A nanobody against a Leptospira WGR domain protein

An aspartate sits at the end of a strand on our target, a WGR domain protein from Leptospira. It offers a nanobody both a charged side chain and a stretch of backbone to hydrogen bond with. None of the binders here has been made or tested, so every structure and every effect on binding is a prediction.

The target sequence, possibly one domain of the protein, is: MKHHLTYKDDKSDKFWNIEVSGTSFTVTYGKTGTAGQTSVKDFDTEEKCLKEVQKLLSEKLKKGYMEGEERASSAPVAKKMHRRKSRR

The starting nanobody, 126 residues long, is: QVQLVESGGGLVQAGGSLRLSCAASGRIFSIAYVGWFRQAQGKEREFVATINWSNGRTYYTNSVKGRFTISRDDATNTVYLQMNSLKPEDTAIYYCAALLRRGPDMTIGVDEMDYWGQGTQVTVSS

This is the structural model for those sequences.
Amino acid sequence: MKHHLTYKDDKSDKFWNIEVSGTSFTVTYGKTGTAGQTSVKDFDTEEKCLKEVQKLLSEKLKKGYMEGEERASSAPVAKKMHRRKSRR
Amino acid sequence: QVQLVESGGGLVQAGGSLRLSCAASGRIFSIAYVGWFRQAQGKEREFVATINWSNGRTYYTNSVKGRFTISRDDATNTVYLQMNSLKPEDTAIYYCAALLRRGPDMTIGVDEMDYWGQGTQVTVSS
């Protein structure tokens, strides 16, 4: 299962992708057209994993992300959304 | 406390292979994940691969899938990164990092890791 979301306003043009594999999911995110950063979240059960996926999708859509096709053709430029260390 | 010591970095020609090692010591029973990250000059540190300490499942960033393999030797508490088909864009300082268990569901990523090694340089010449 795979979802591709984008957010664009006058200051931001960014993507957020989520892909489920068994009891884990992988998020890739960053500025549109770059490779972005990767995070992995691992769960005890597939049920827990899918529940968290639905929660994250709902939160992103509520924030104004829109489901769309993955953008192609930009050279990879890794850009990290800088934040202090936190637990997810 | 966990200590991580990387080794195996060096200079290699494009198309070549290199194996990195990360020896873990200290409170290793607390580790949930060990991962490899890399930082090219002028760029931010990025996730490369991770292995779940308990069940051995592996995860890779897209740009290294099919070329890099992470593995663990339980007897020596050493994690390896086998890097094949190396490209100049793989040139970076490679870091081993450990994430301690905090609960049943864990997030692994550059901002989540608890302990870092010193880094080992990998240089891929064209």
């Amino acid at each position: 299962m795979k979802h591709h979301l984008t957010y664009k306003d006058d200051k931001s043009d960014k993507f957020w992708n989520i892909e489920v594999s068994g009891t884990s999911f992988t998020v890739t995110y960053g500025k549109t057209g770059t490779a972005g950063q990767t995070s992995v979240k691992d769960f005890d059960t597939e049920e827990k994993c899918l529940k968290e996926v639905q929660k994250l999708l709902s939160e992103k859509l509520k924030k104004g992300y829109m489901e769309g096709e993955e953008r192609a053709s930009s050279a990879p430029v890794a850009k990290k959304m800088h934040r202090r260390k936190s637990r997810r | 406390q966990v200590q991580l010591v990387e080794s195996g970095g060096g200079l290699v020609q494009a198309g070549g292979s290199l194996r990195l090692s990360c020896a873990a010591s200290g409170r290793i029973f607390s580790i949930a994940y060990v991962g490899w990250f890399r930082q090219a000059q002028g760029k931010e540190r990025e996730f490369v691969a991770t292995i779940n300490w308990s069940n051995g499942r592996t995860y890779y960033t897209n740009s290294v899938k099919g070329r890099f393999t992470i593995s663990r030797d339980d007897a020596t508490n050493t994690v390896y990164l086998q890097m094949n088909s190396l490209k100049p864009e793989d040139t970076a300082i490679y870091y081993c990092a450990a994430l301690l268990r905090r609960g049943p569901d864990m997030t692994i990523g550059v901002d989540e890791m608890d302990y870092w090694g010193q880094g080992t340089q990998v240089t891929v010449s064209s």

Numbering runs sequentially along each chain, without an antibody scheme. That aspartate is the target's D42, and at the start the binder's Y33, N52 and Y59 all hydrogen bond to it. In CDR3, M106 and I108 pair backbone to backbone with the target's D42 and V40, while the framework meets the target's Q37, T38 and V40. Every swap is in the binder, and each candidate is built from, and compared with, the best design so far.

We begin with I108L in CDR3, where isoleucine packs on the target's V40 as well as pairing with its backbone. The swap is predicted to be damaging, and no reliable bound arrangement emerges. Leucine is just as large and greasy, so shape may be the issue: isoleucine branches close to the backbone, which suits an extended strand.

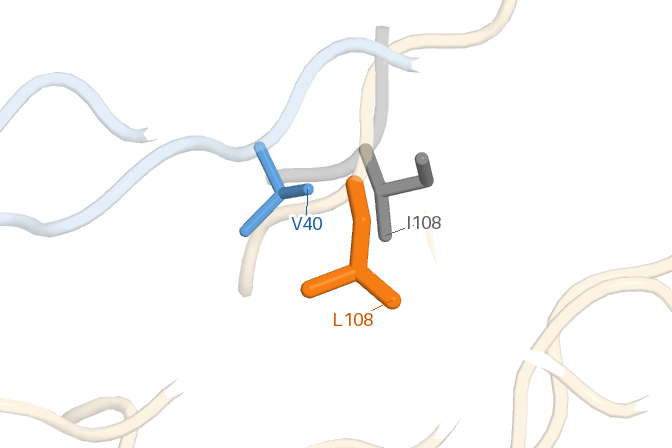
I108L is shown by the target's V40, with the old side chain gray, the new one orange and target residues blue. Dashes in these pictures mark polar contacts in a single prediction; the description keeps to bonds found in a majority of the models.

Now take Y33R in CDR1. The tyrosine hydrogen bonds to the target's D42 and lies against it. The prediction is that this is damaging, with the binder's placement left uncertain. Arginine looks like a natural partner for aspartate, but a flexible chain may be a poor substitute for a ring holding its hydroxyl in place.

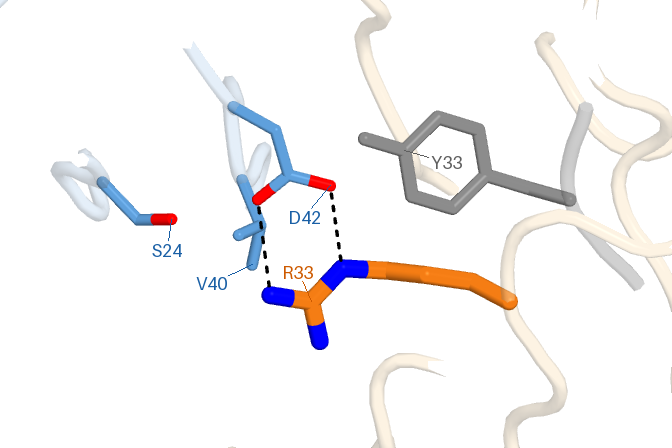
Y33R is shown with the target's S24, V40 and D42.

M113Y changes a CDR3 methionine that has no lasting contact with the target. It is predicted to be severely damaging, and the complex cannot be modelled with confidence. The contacts don't explain this, though the methionine may support the loop's own shape.

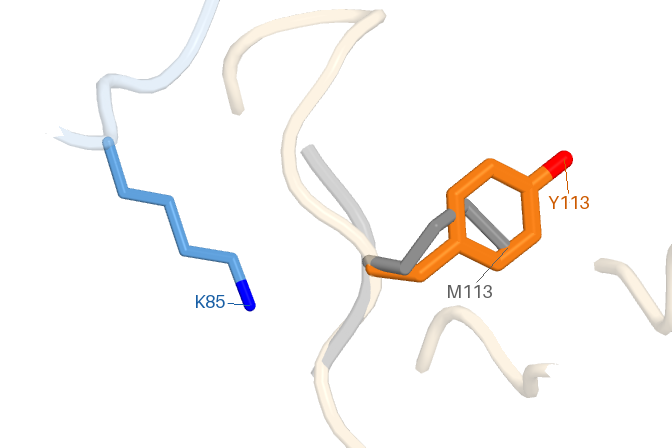
M113Y is shown near the target's K85, with the variant laid onto the earlier design's pose.

In CDR2, R57Q replaces an arginine that hydrogen bonds to the target's T23. This swap is predicted to be advantageous, and the candidate becomes the best design so far. Glutamine holds no steady contact of its own, but the binder's I108 gains a backbone hydrogen bond to the target's S39. Perhaps the shorter side chain lets CDR3 settle against the strand.

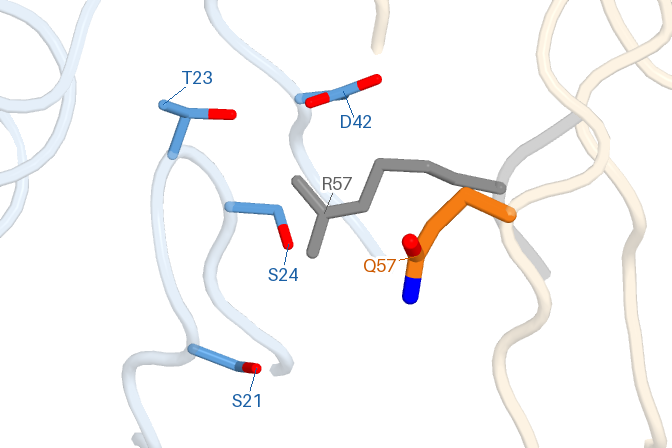
R57Q is shown with the target's S21, T23, S24 and D42.

With Q57 in place, we return to Y33R, where the tyrosine still hydrogen bonds to the target's D42. Once more the swap is predicted to be damaging, and no dependable pose appears. Opposite charge alone, it seems, cannot replace this tyrosine in either background.

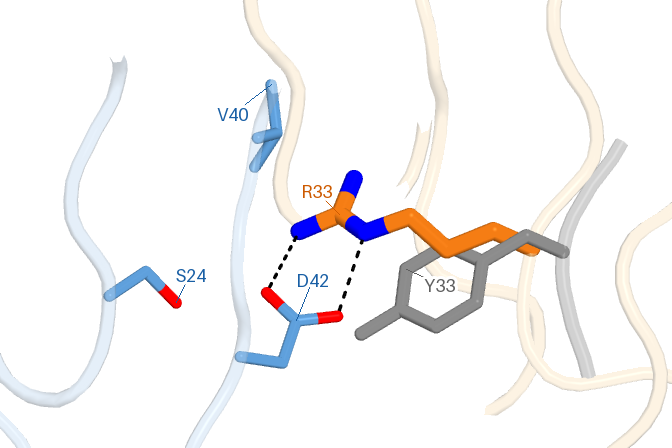
Y33R is shown in the Q57 design with the target's S24, V40 and D42.

The next candidate is Y59G+G109N. In CDR2, Y59 hydrogen bonds to the target's S24 and packs on S24 and V40, while G109 in CDR3 just grazes the target's T38. Together the swaps are predicted to be highly damaging, leaving the binding arrangement unresolved. One removes a ring and the other adds bulk beside the strand, and we cannot separate their effects.

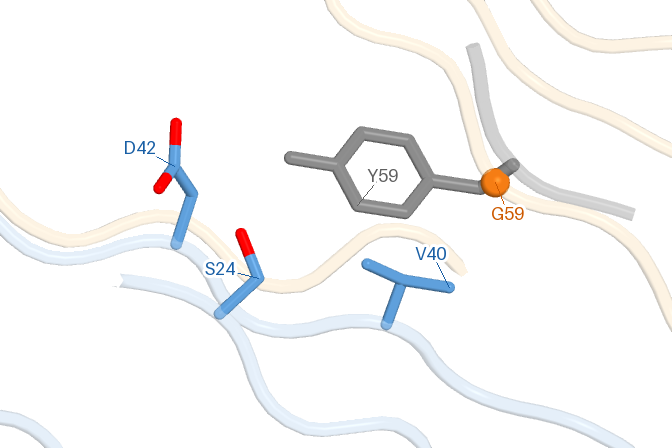
Y59G is shown with the target's S24, V40 and D42.

Consider I108Y. The isoleucine rests on the target's V40, and its backbone bonds to both S39 and V40. For this swap the predicted effect is severely damaging, with no trustworthy pose. Since leucine also lost ground here, the position probably needs a close fit that a long aromatic ring cannot give.

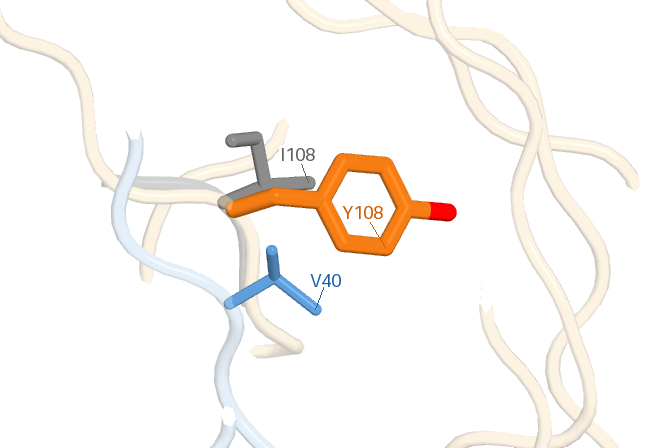
I108Y is shown beside the target's V40.

D105P is also in CDR3. The aspartate packs on the target's F43, hydrogen bonds to the backbone of D44 and forms a salt bridge with K48, though it sits near D44's like charge. The swap is predicted to be strongly advantageous, so R57Q+D105P is now the best design so far. Proline packs on the target's K41 and F43, and the binder's Y33 regains its packing on D42, while I108 loses its bond to S39. Relief of repulsion, nonpolar packing and a stiffer loop plausibly outweigh the lost polar contacts.

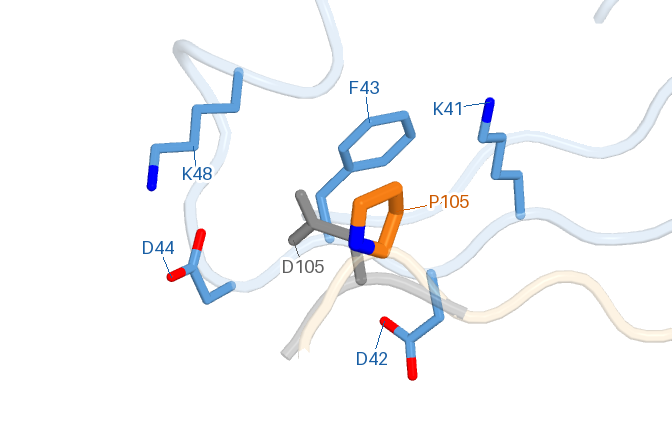
D105P is shown with the target's K41, D42, F43, D44 and K48.

T107G removes a CDR3 side chain that only brushes the target's S39, V40 and K41. It is predicted to be very damaging, and the binder finds no well-defined placement. Threonine lies between the residues that pair with the target's backbone, so flexible glycine may loosen a segment that needs to stay extended.

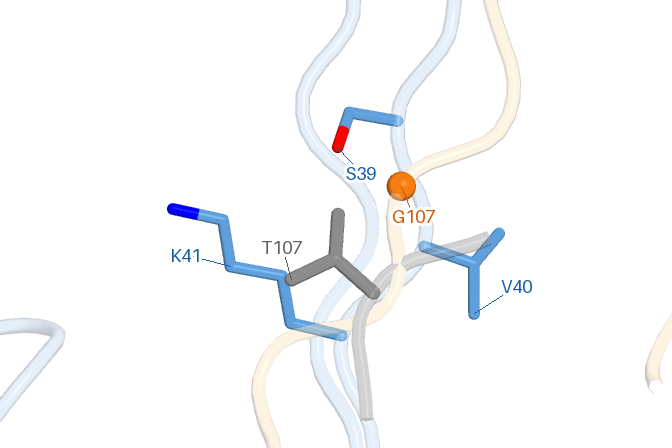
T107G is shown with the target's S39, V40 and K41.

Y59N shortens the tyrosine that bonds to the target's S24 and covers S24 and V40. The modelled result is strongly damaging. Asparagine still touches V40 but loses S24. Elsewhere, the binder's E44 gains a hydrogen bond to the target's Q37 and F47 gains packing on V40, while F47 and V110 lose their contacts with Q37. Asparagine is probably too short to bridge the two strands.

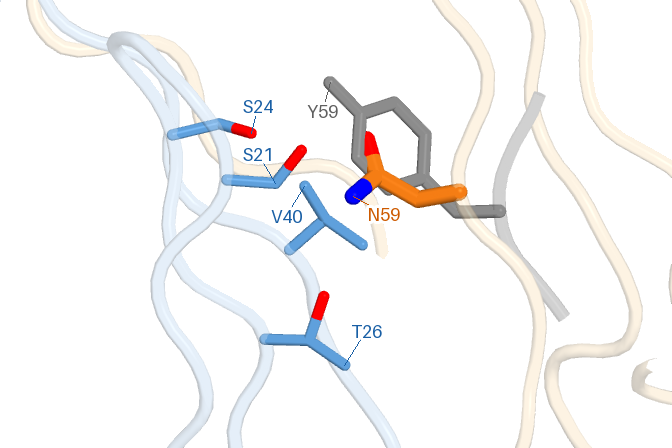
Y59N is shown with the target's S21, S24, T26 and V40.

Y59W+P104Y changes that same tyrosine, along with a CDR3 proline that rests on the target's D44. This pair is predicted to be severely damaging. Tryptophan keeps the S24 and V40 contacts and adds packing on D42, but Y104 has no stable partner. The binder's F47 and V110 also lose their hold on the target's Q37, and T61 its bond to T38. Either swap could be shifting the binder.

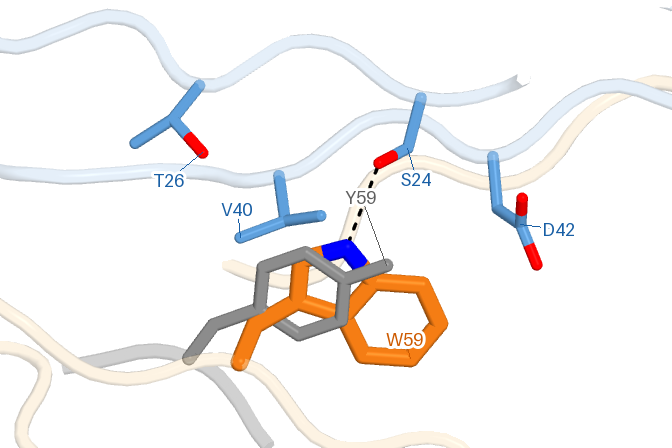
Y59W is shown with the target's S24, T26, V40 and D42.

In N52T+I108S, the CDR2 asparagine is by now only lightly touching the target's D42, and the isoleucine packs and pairs with V40. The candidate is predicted to be highly damaging, with no convincing complex. Small, polar serine would leave V40 poorly covered, although N52T may contribute too.

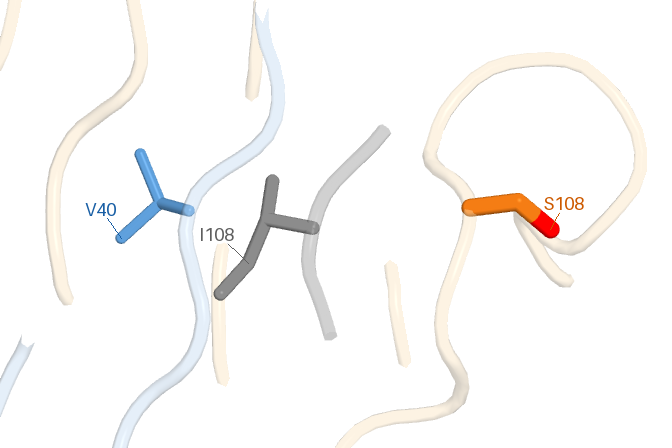
I108S is shown by the target's V40, with the variant laid onto the earlier design's pose.

I108F+V110H puts rings in place of the CDR3 residues that pack on the target's V40 and Q37, respectively. The combination is predicted to be very damaging, and its pose is uncertain. Crowding along the strand is a reasonable guess, but neither swap can be singled out.

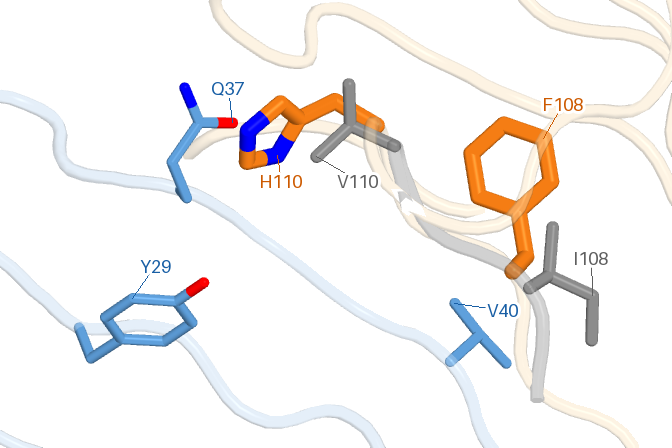
I108F+V110H is shown with the target's Y29, Q37 and V40.

Next comes G109L, at a glycine that skims the target's T38 and S39. We get a strongly damaging prediction. Leucine hardly touches S39, and the binder's R45 and F47 lose their backbone hydrogen bonds to the target's Q37, as V110 loses its packing there. Glycine may allow a close approach or a backbone bend that leucine prevents.

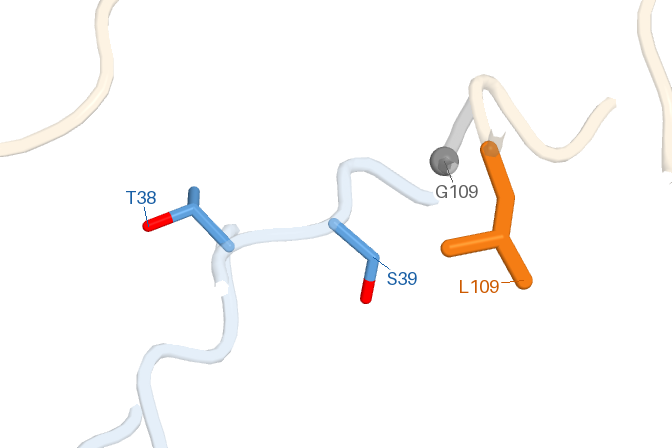
G109L is shown with the target's T38 and S39.

Y33P replaces the tyrosine that bonds to and packs on the target's D42. It is predicted to be severely damaging. Proline makes no persistent contact. The binder's N52, P104 and I108 gain contacts with the target's D42, F43 and S39, respectively, but T61 loses its bond to T38 and I108 its packing on V40. As with arginine, the missing ring and hydroxyl are a likely cause.

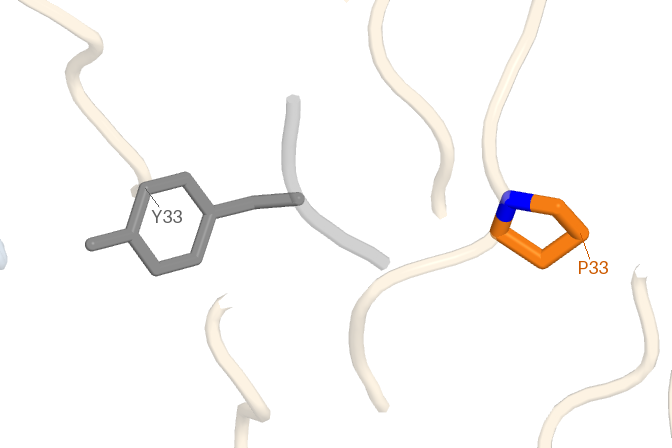
Y33P is shown with the old binder laid onto the new pose, and no target residue is close enough to draw.

Y59V+T107W alters the tyrosine spanning the target's S24 and V40, and the threonine lightly touching S39, V40 and K41. The pair is predicted to be highly damaging, and no reliable pose is found. Valine lacks tyrosine's reach and hydroxyl, and tryptophan may crowd the strand, so either could be responsible.

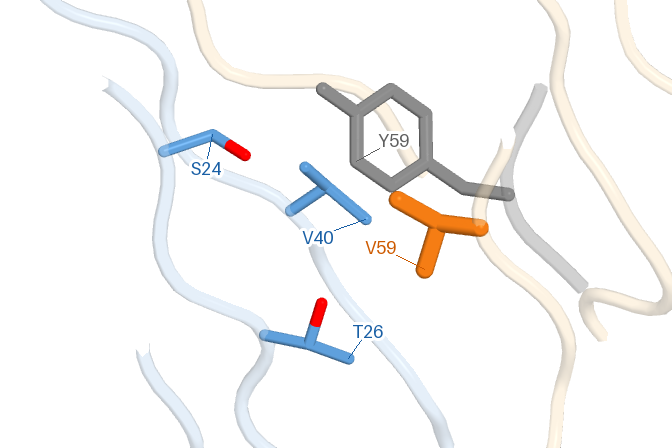
Y59V is shown with the target's S24, T26 and V40.

G56R+Q57K changes neighbors in CDR2, neither of which has a steady contact with the target. This candidate is predicted to be advantageous and becomes the best design so far. Lysine hydrogen bonds to the target's S21 and to its backbone, while R56 stays unengaged. Those bonds may explain the gain, but lysine is never tried alone, and the earlier gain on removing arginine from position 57 suggests that positive charge is not enough.

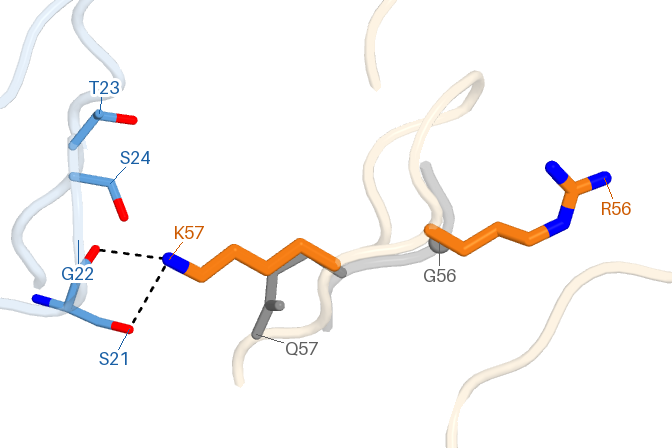
G56R+Q57K is shown with the target's S21, G22, T23 and S24.

That candidate is the best overall. It differs from the start by G56R+R57K+D105P, and its confidently modelled interface is predicted to be far more favorable.

Its sequence is: QVQLVESGGGLVQAGGSLRLSCAASGRIFSIAYVGWFRQAQGKEREFVATINWSNRKTYYTNSVKGRFTISRDDATNTVYLQMNSLKPEDTAIYYCAALLRRGPPMTIGVDEMDYWGQGTQVTVSS

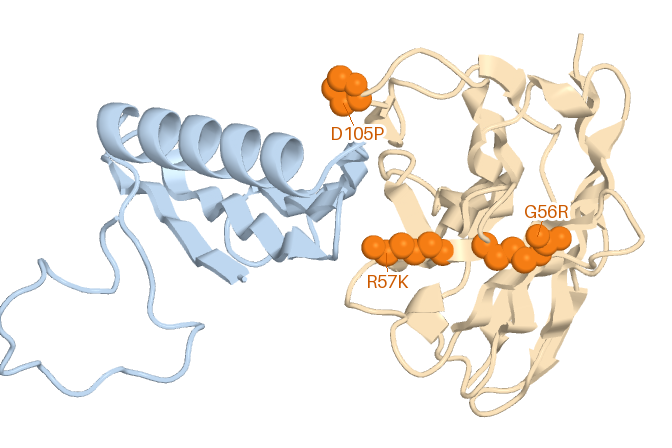
The final complex is shown with the target pale blue, the binder pale orange and the side chains that differ from the start as orange spheres.

So what does this target want? The predictions favor a CDR3 that pairs with the strand, through the backbones of M106 and I108 against the target's D42 and V40. They favor isoleucine at 108, threonine at 107 and glycine at 109, with prolines at 104 and 105 packing on the target's K41, F43 and D44. Tyrosine is preferred at 33, for the target's D42, and at 59, for S24 and V40. Lysine at 57, alongside R56, reaches the target's S21. In the framework, R45, F47 and T61 hold the target's Q37 and T38, and K65 forms a salt bridge with E19.

The predictions argue against aspartate at 105, close to the target's D44, against bulk at 108 or 109, and against glycine at 107. They also discourage trading either tyrosine for a smaller or more flexible side chain, or assuming that a residue with no steady contact, such as M113, is free to change.